How does a nanobody grip a surface where strands and loops mix greasy side chains and rigid prolines with polar groups? Covering nonpolar atoms pays only if the shapes fit and any buried polar atoms find partners. Here that surface belongs to a bacterial cupin domain-containing protein.

Target sequence: MKAAGVSLVTQTLTLESVPFPIPGATPDGVMATLVNVDGDRGIVTTIIHIAPGARIPAHYHDDGAEAHYVIEGDFINGGQTLGPGAFVTHPKGVVHGPHESKTGCKILTLQTAYVDPANPDFHIAE

Starting nanobody: QVQLVESGGGLVQAGGSLRLSCAASGSIDNILSMGWYRQAPGKERELVAAIDFMGYTDYADSVKGRFTISRDNAKNTVYLQMNSLKPEDTAVYYCNFLAVRFGPDGSRSYSYWGKGTPVTVSS

In silico complex, binder last:
């Protein structure tokens, strides 16, 4: 992936979402929209959609930290229900999740240390 | 402009293996997904396997455990290792890249398709 050399303005509502088959997650339960990639700093920005009743298992990352901002719906993080406007961070190496939603949710996610999608940094811990 | 070129198709006996490759003829930035689709005569094109920008994979039920998708980020190349092939796997296999171009006036998604590589599995 290539870093942008200019300021970016993105209308995310027109961007295509794809199935995001996170290991151990509910089949067909998670979609993602790629918003930005800063390859030099290893930062990836996505919008994650968790379908009603879907679950992402508890997990950790060796190198990357995450931030989430709830755009809409209910984001259940480790049993805690979070609504729009909630902001969550997870340092590298810290087990977090499971992530769930009862009604479906949409979260803005920033991840650091994104360096090699051929070797994903996602480790199930449950 | 950018073209996807598949290779590795051909004729193989049931139980055999093939490895498909797909490479872009130029640079494609911000690849959201790379995938393999297939179309048998008289049937609709169906997803076989996909690998996304985070490296997560998705497979059609009919190929799980037999097919493996992988990618080489340095070359914008996607592979499909096909093992334990069955006559039902006979089809033309197409690769597909879905990418996003970011720009100051807005961002757009683009879909790229290969020409297809025929795979025939004889019984």
């Amino acid at each position: 992936m290539k870093a942008a050399g200019v300021s970016l303005v993105t209308q995310t509502l027109t961007l295509e979402s794809v199935p995001f088959p996170i290991p151990g997650a509910t089949p067909d339960g998670v979609m993602a929209t790629l918003v930005n990639v800063d390859g030099d700093r290893g930062i990836v920005t996505t919008i994650i959609h968790i379908a009603p009743g879907a679950r992402i298992p508890a997990h950790y990352h060796d190198d990357g930290a995450e931030a989430h901002y709830v755009i809409e719906g209910d984001f259940i993080n480790g049993g805690q229900t979070l609504g729009p406007g909630a902001f969550v961070t997870h340092p590298k190496g810290v087990v977090h999740g499971p992530h769930e939603s009862k009604t479906g949710c949409k979260i803005l996610t920033l991840q650091t240390a994104y360096v090699d999608p051929a070797n994903p940094d996602f480790h199930i811990a449950e | 402009q950018v073209q996807l070129v598949e290779s590795g198709g051909g004729l193989v006996q049931a139980g055999g293996s093939l490895r498909l490759s797909c490479a872009a003829s130029g640079s494609i930035d911000n690849i959201l997904s790379m995938g393999w689709y297939r179309q048998a005569p008289g049937k609709e094109r169906e997803l076989v396997a996909a690998i996304d920008f985070m490296g997560y994979t998705d497979y059609a039920d009919s190929v799980k455990g037999r097919f493996t998708i992988s990618r080489d980020n340095a070359k914008n190349t996607v592979y499909l290792q096909m093992n334990s092939l069955k006559p039902e796997d006979t089809a033309v296999y197409y690769c597909n890249f879905l990418a996003v171009r970011f720009g100051p006036d807005g961002s757009r998604s683009y879909s790229y398709w290969g020409k297809g590589t025929p795979v025939t599995v004889s019984s």

All structures and binding effects here are computed, and only experiments could confirm them. Numbering runs sequentially along each chain. Each step mutates the working design, the best nanobody so far; the starting sequence has no reliably modelled placement on the target.

## Step 1: M54F

Does M54F, replacing a flexible methionine with a ring in the binder's CDR2 loop, help? It brings a predicted loss and is dropped. Neither version docks convincingly, so contacts cannot say why.

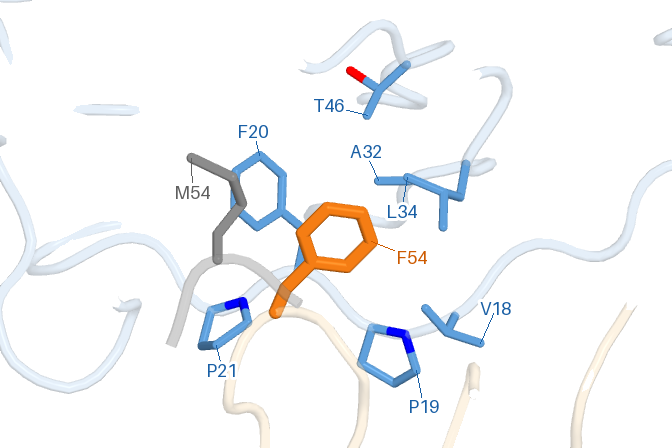
M54F near target F20, P21 and L34, with the old side chain gray, the new one orange and target residues blue. These views use one predicted model apiece and draw its polar contacts as dashes; the text follows the consensus of the predictions, so the two can differ.

## Step 2: Y56N

What about Y56N, trading a CDR2 ring for a small amide? This is a predicted loss too, and tyrosine stays. The placement remains too uncertain to explain it.

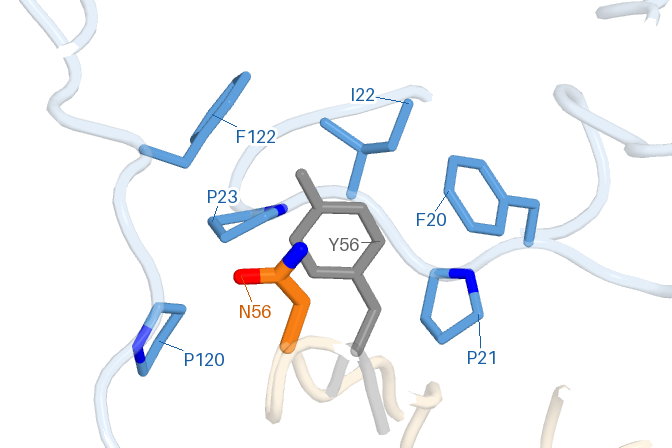
Y56N near target P23, P120 and F122.

## Step 3: S33R/D52N/F53L

What happens when S33R/D52N/F53L changes CDR1 and CDR2 together? Predicted binding is essentially unchanged, still without a dependable pose. The set is discarded, though it could hide opposing effects.

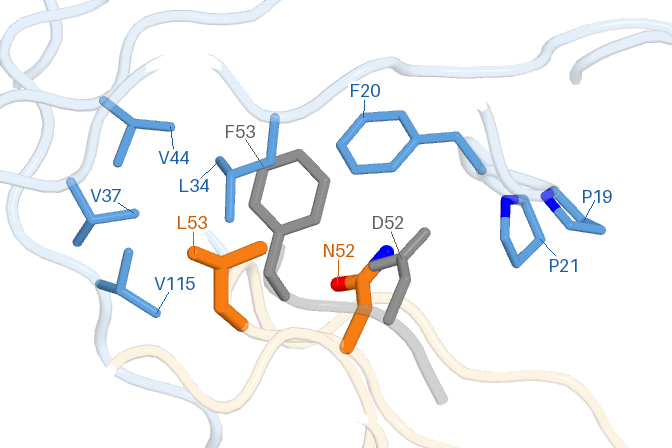
D52N and F53L near target F20, P21 and V44.

## Step 4: D52N

And D52N alone? It gives a predicted gain and enters the working design. The nanobody now has a credible pose, with N52 against target F20. Asparagine keeps roughly aspartate's shape without the charge, which probably makes it easier to bury beside a ring.

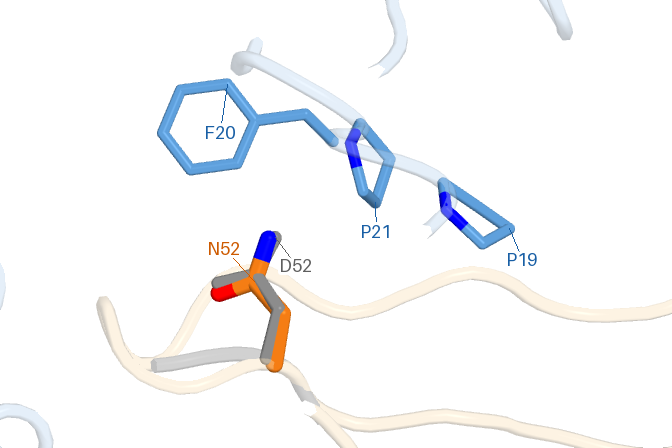
D52N beside target P19, F20 and P21.

## Step 5: M54F

How does M54F fare with N52 present? The predicted gain is large, and it is kept. Methionine touched target F20 and Y114; phenylalanine meets F20, V44 and Q111. The pose shifts, bringing binder L32 onto target F20, A32 and T33 while binder F53 loses contacts.

The ring plausibly fills this mostly nonpolar patch better. The same mutation hurt in step 1, so its value depends on its neighbor.

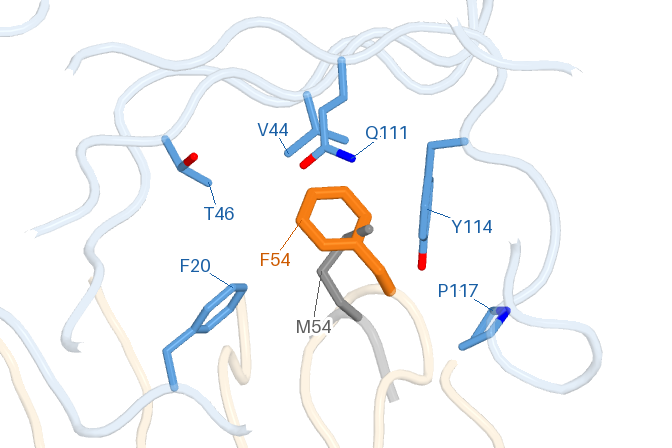
M54F among target F20, V44, Q111 and Y114.

## Step 6: F53L/L98N/G103S

What does F53L/L98N/G103S, spanning CDR2 and CDR3, do? It yields a predicted gain, and all three carry forward. L53 retains phenylalanine's contact with target V44, adds M1 and F20, and forms a backbone hydrogen bond to Y114. N98 keeps target V18 but releases P19, while S103 gives up glycine's backbone bond with target Q11. With improvements and sacrifices mixed, no single mutation earns the credit.

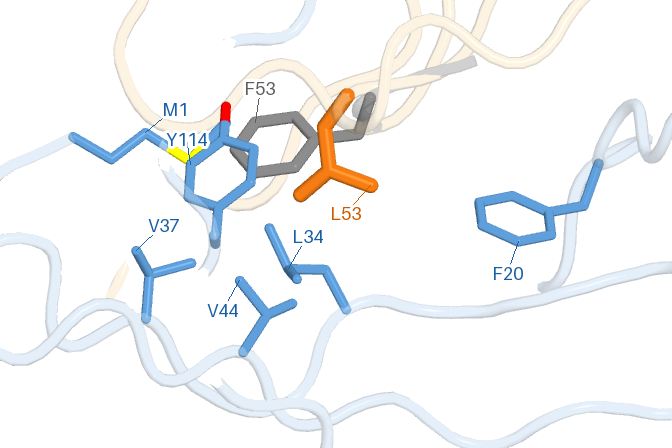
F53L among target M1, F20, V44 and Y114.

## Step 7: S33V/D58S

How about S33V/D58S? Another predicted gain follows, and both stay. Serine 33 only grazed target V18 and P19, whereas valine nestles against V18, F20 and P21. Position 58 touches target P21 before and after. Both better nonpolar packing and removal of a charge could contribute.

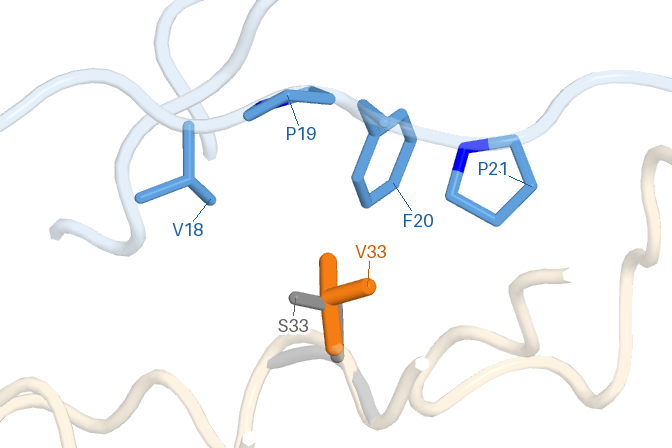
S33V beside target V18, F20 and P21.

## Step 8: V33E

What if V33E puts an acid there? The result is a large predicted loss, so valine remains. Glutamate finds no lasting partner, the pose moves, and binder L32 leaves target F20, A32 and T33. Valine's nonpolar neighbors probably cannot compensate a charge for the water it would shed.

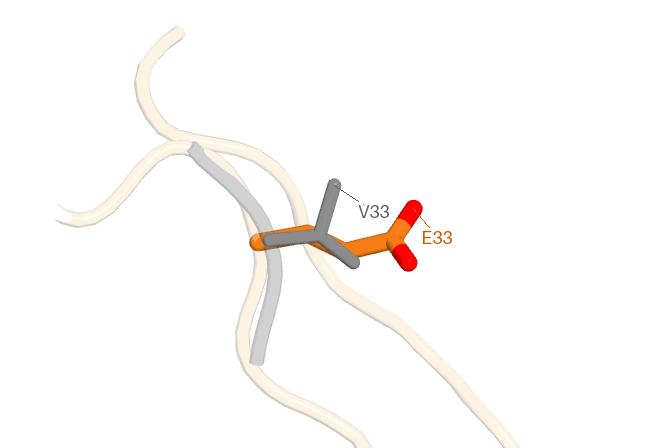
V33E, with the old binder laid onto the new pose and no target residue close enough to draw.

## Step 9: L53I

Does moving a branch, as in L53I, matter? The prediction hardly moves, and leucine stays. Isoleucine merely brushes target V37, V44 and P117, without leucine's F20 contact or backbone bond to Y114. Those interactions seem dispensable.

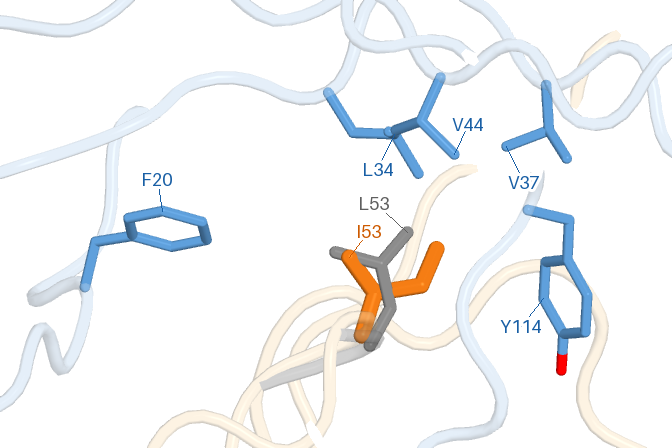
L53I near target F20, V37, V44 and Y114.

## Step 10: V33I/F54E

What comes of V33I/F54E? A large predicted loss rules the pair out, and no trustworthy pose survives. Replacing the ring against target F20, V44, Q111 and Y114 with a charge is the likelier cause, but isoleucine might also crowd target V18, F20 and P21. Neither is tested alone.

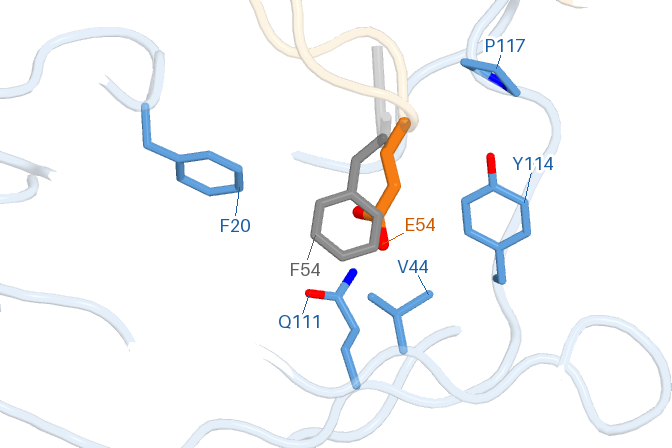
F54E laid onto the earlier design's pose, near target F20, V44, Q111 and Y114.

## Step 11: L32I

How does CDR1 respond to L32I? Predicted binding stays level, and the mutation is not adopted. Isoleucine loses target A32 but holds F20, T33 and L34, suggesting that similar greasy bulk does a similar job.

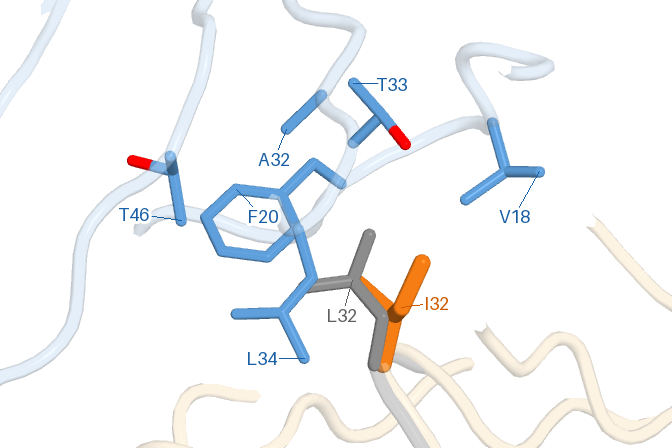
L32I near target F20, A32, T33 and L34.

## Step 12: V100I

Does the extra carbon of V100I count in CDR3? There is no clear predicted change, so valine stays. Both side chains rest on target L34, and the longer one reaches nothing new.

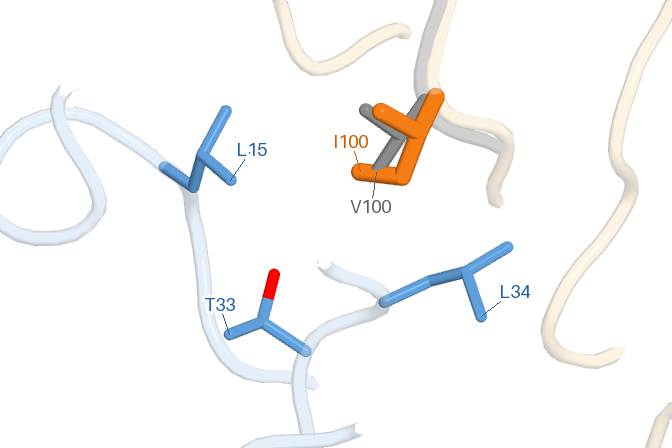
V100I near target L15, T33 and L34.

## Step 13: L32F

What does a ring do in L32F? It earns a predicted gain and joins the working design. Phenylalanine keeps target F20, T33 and L34 and exchanges A32 for V18, while binder framework residue L47 meets target P19. The broader side chain probably covers this nonpolar surface more fully.

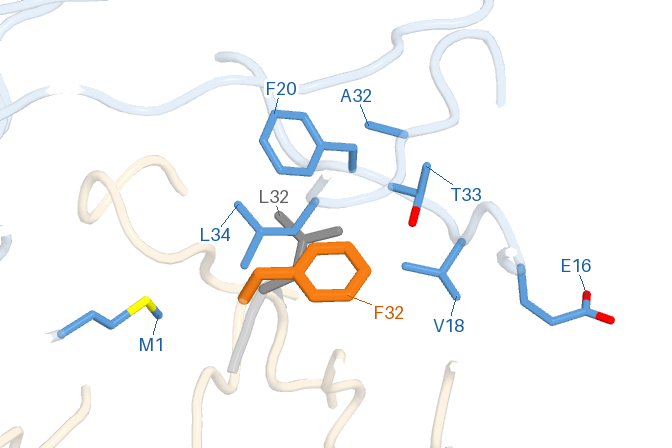
L32F among target V18, F20, T33 and L34.

## Step 14: F32G

And removing that side chain with F32G? This produces a predicted loss, and phenylalanine is retained. Glycine only skims target F20 and L34. Binder D29 gains a hydrogen bond to the backbone of target M1, apparently too little to repay the missing packing.

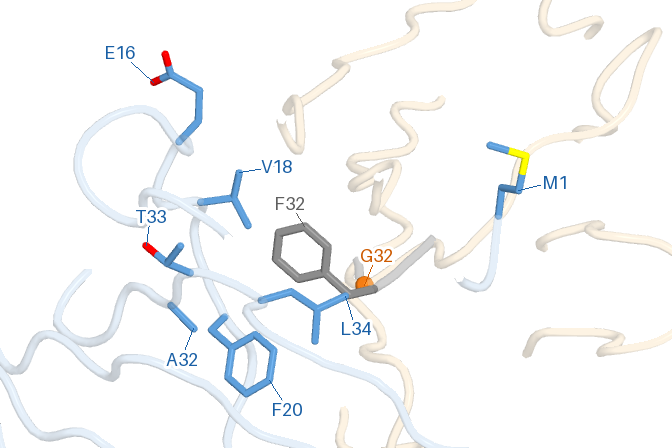
F32G near target V18, F20, T33 and L34.

## Step 15: F102L

What about shrinking a CDR3 ring with F102L? The predicted effect is neutral, and the working design stands. Phenylalanine touches target L8, L34, V35 and N36; leucine keeps only N36. The contacts do not explain this tolerance.

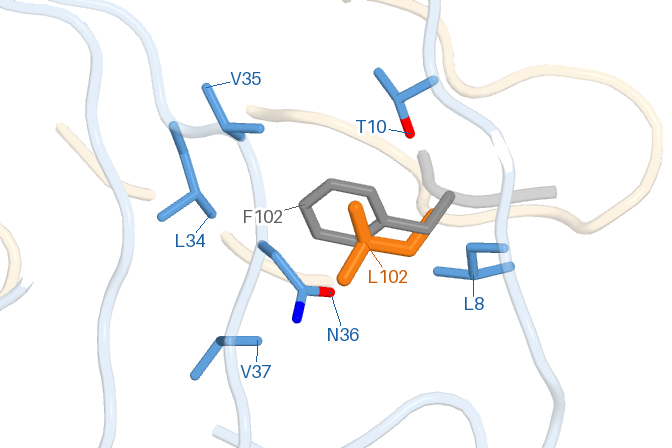
F102L near target L8, L34, V35 and N36.

## Step 16: N52P

How does CDR2 take N52P? With a large predicted loss, so asparagine stays. N52 lies against target F20 and P21 and hydrogen-bonds to the P21 backbone. Proline touches F20 and P117 but loses that bond, and binder V33 slips off F20. Proline cannot donate a hydrogen bond and may also distort the loop. Aspartate, likewise disfavored, lacks the amide donor too.

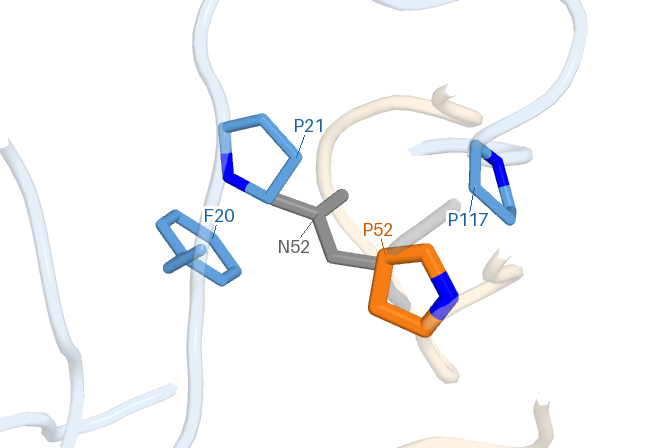
N52P near target F20, P21 and P117.

## Step 17: F32R/S58N

What follows from F32R/S58N? The pair causes a large predicted loss and is rejected. Arginine hydrogen-bonds to the backbone of target E16 and still touches V18 and L34, but abandons F20 and T33. Position 58 keeps target P21. Exchanging the ring for a charge is the likelier problem, although N58 is not tested separately.

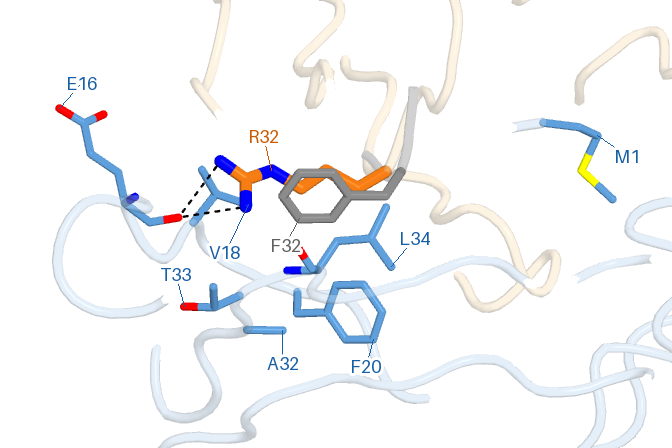
F32R near target E16, V18, F20 and L34.

## What this target wants

The best design comes from step 13, with a confidently modelled interface and a large predicted gain over the start. It carries L32F/S33V/D52N/F53L/M54F/D58S/L98N/G103S.

Final nanobody: QVQLVESGGGLVQAGGSLRLSCAASGSIDNIFVMGWYRQAPGKERELVAAINLFGYTSYADSVKGRFTISRDNAKNTVYLQMNSLKPEDTAVYYCNFNAVRFSPDGSRSYSYWGKGTPVTVSS

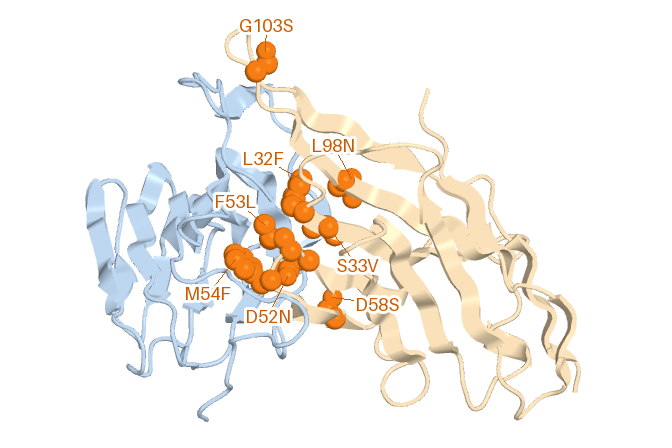
The final complex, with the target pale blue, the binder pale orange and side chains that differ from the start as orange spheres.

The predictions favor nonpolar packing around target F20 and its neighbors V18, P21, L34 and V44. On the binder, that means phenylalanine at 32, a compact hydrophobe such as valine at 33, and phenylalanine at 54 together with asparagine at 52, whose neutral amide can bond to the target's P21 backbone.

Around this core, binder Y56 lies against target P23, P120 and F122, while S107 and S109 hydrogen-bond to target T10 and the E16 backbone; these contacts' individual worth is not established. Binder positions 53, 100 and 102 tolerate the hydrophobic alternatives tried.

The predictions argue against glycine at 32, glutamate at 33, and aspartate or proline at 52. Charges at 32 and 54 also look unfavorable, though each is seen only alongside another mutation. Near target F20, a new hydrogen bond appears a poor substitute for lost packing.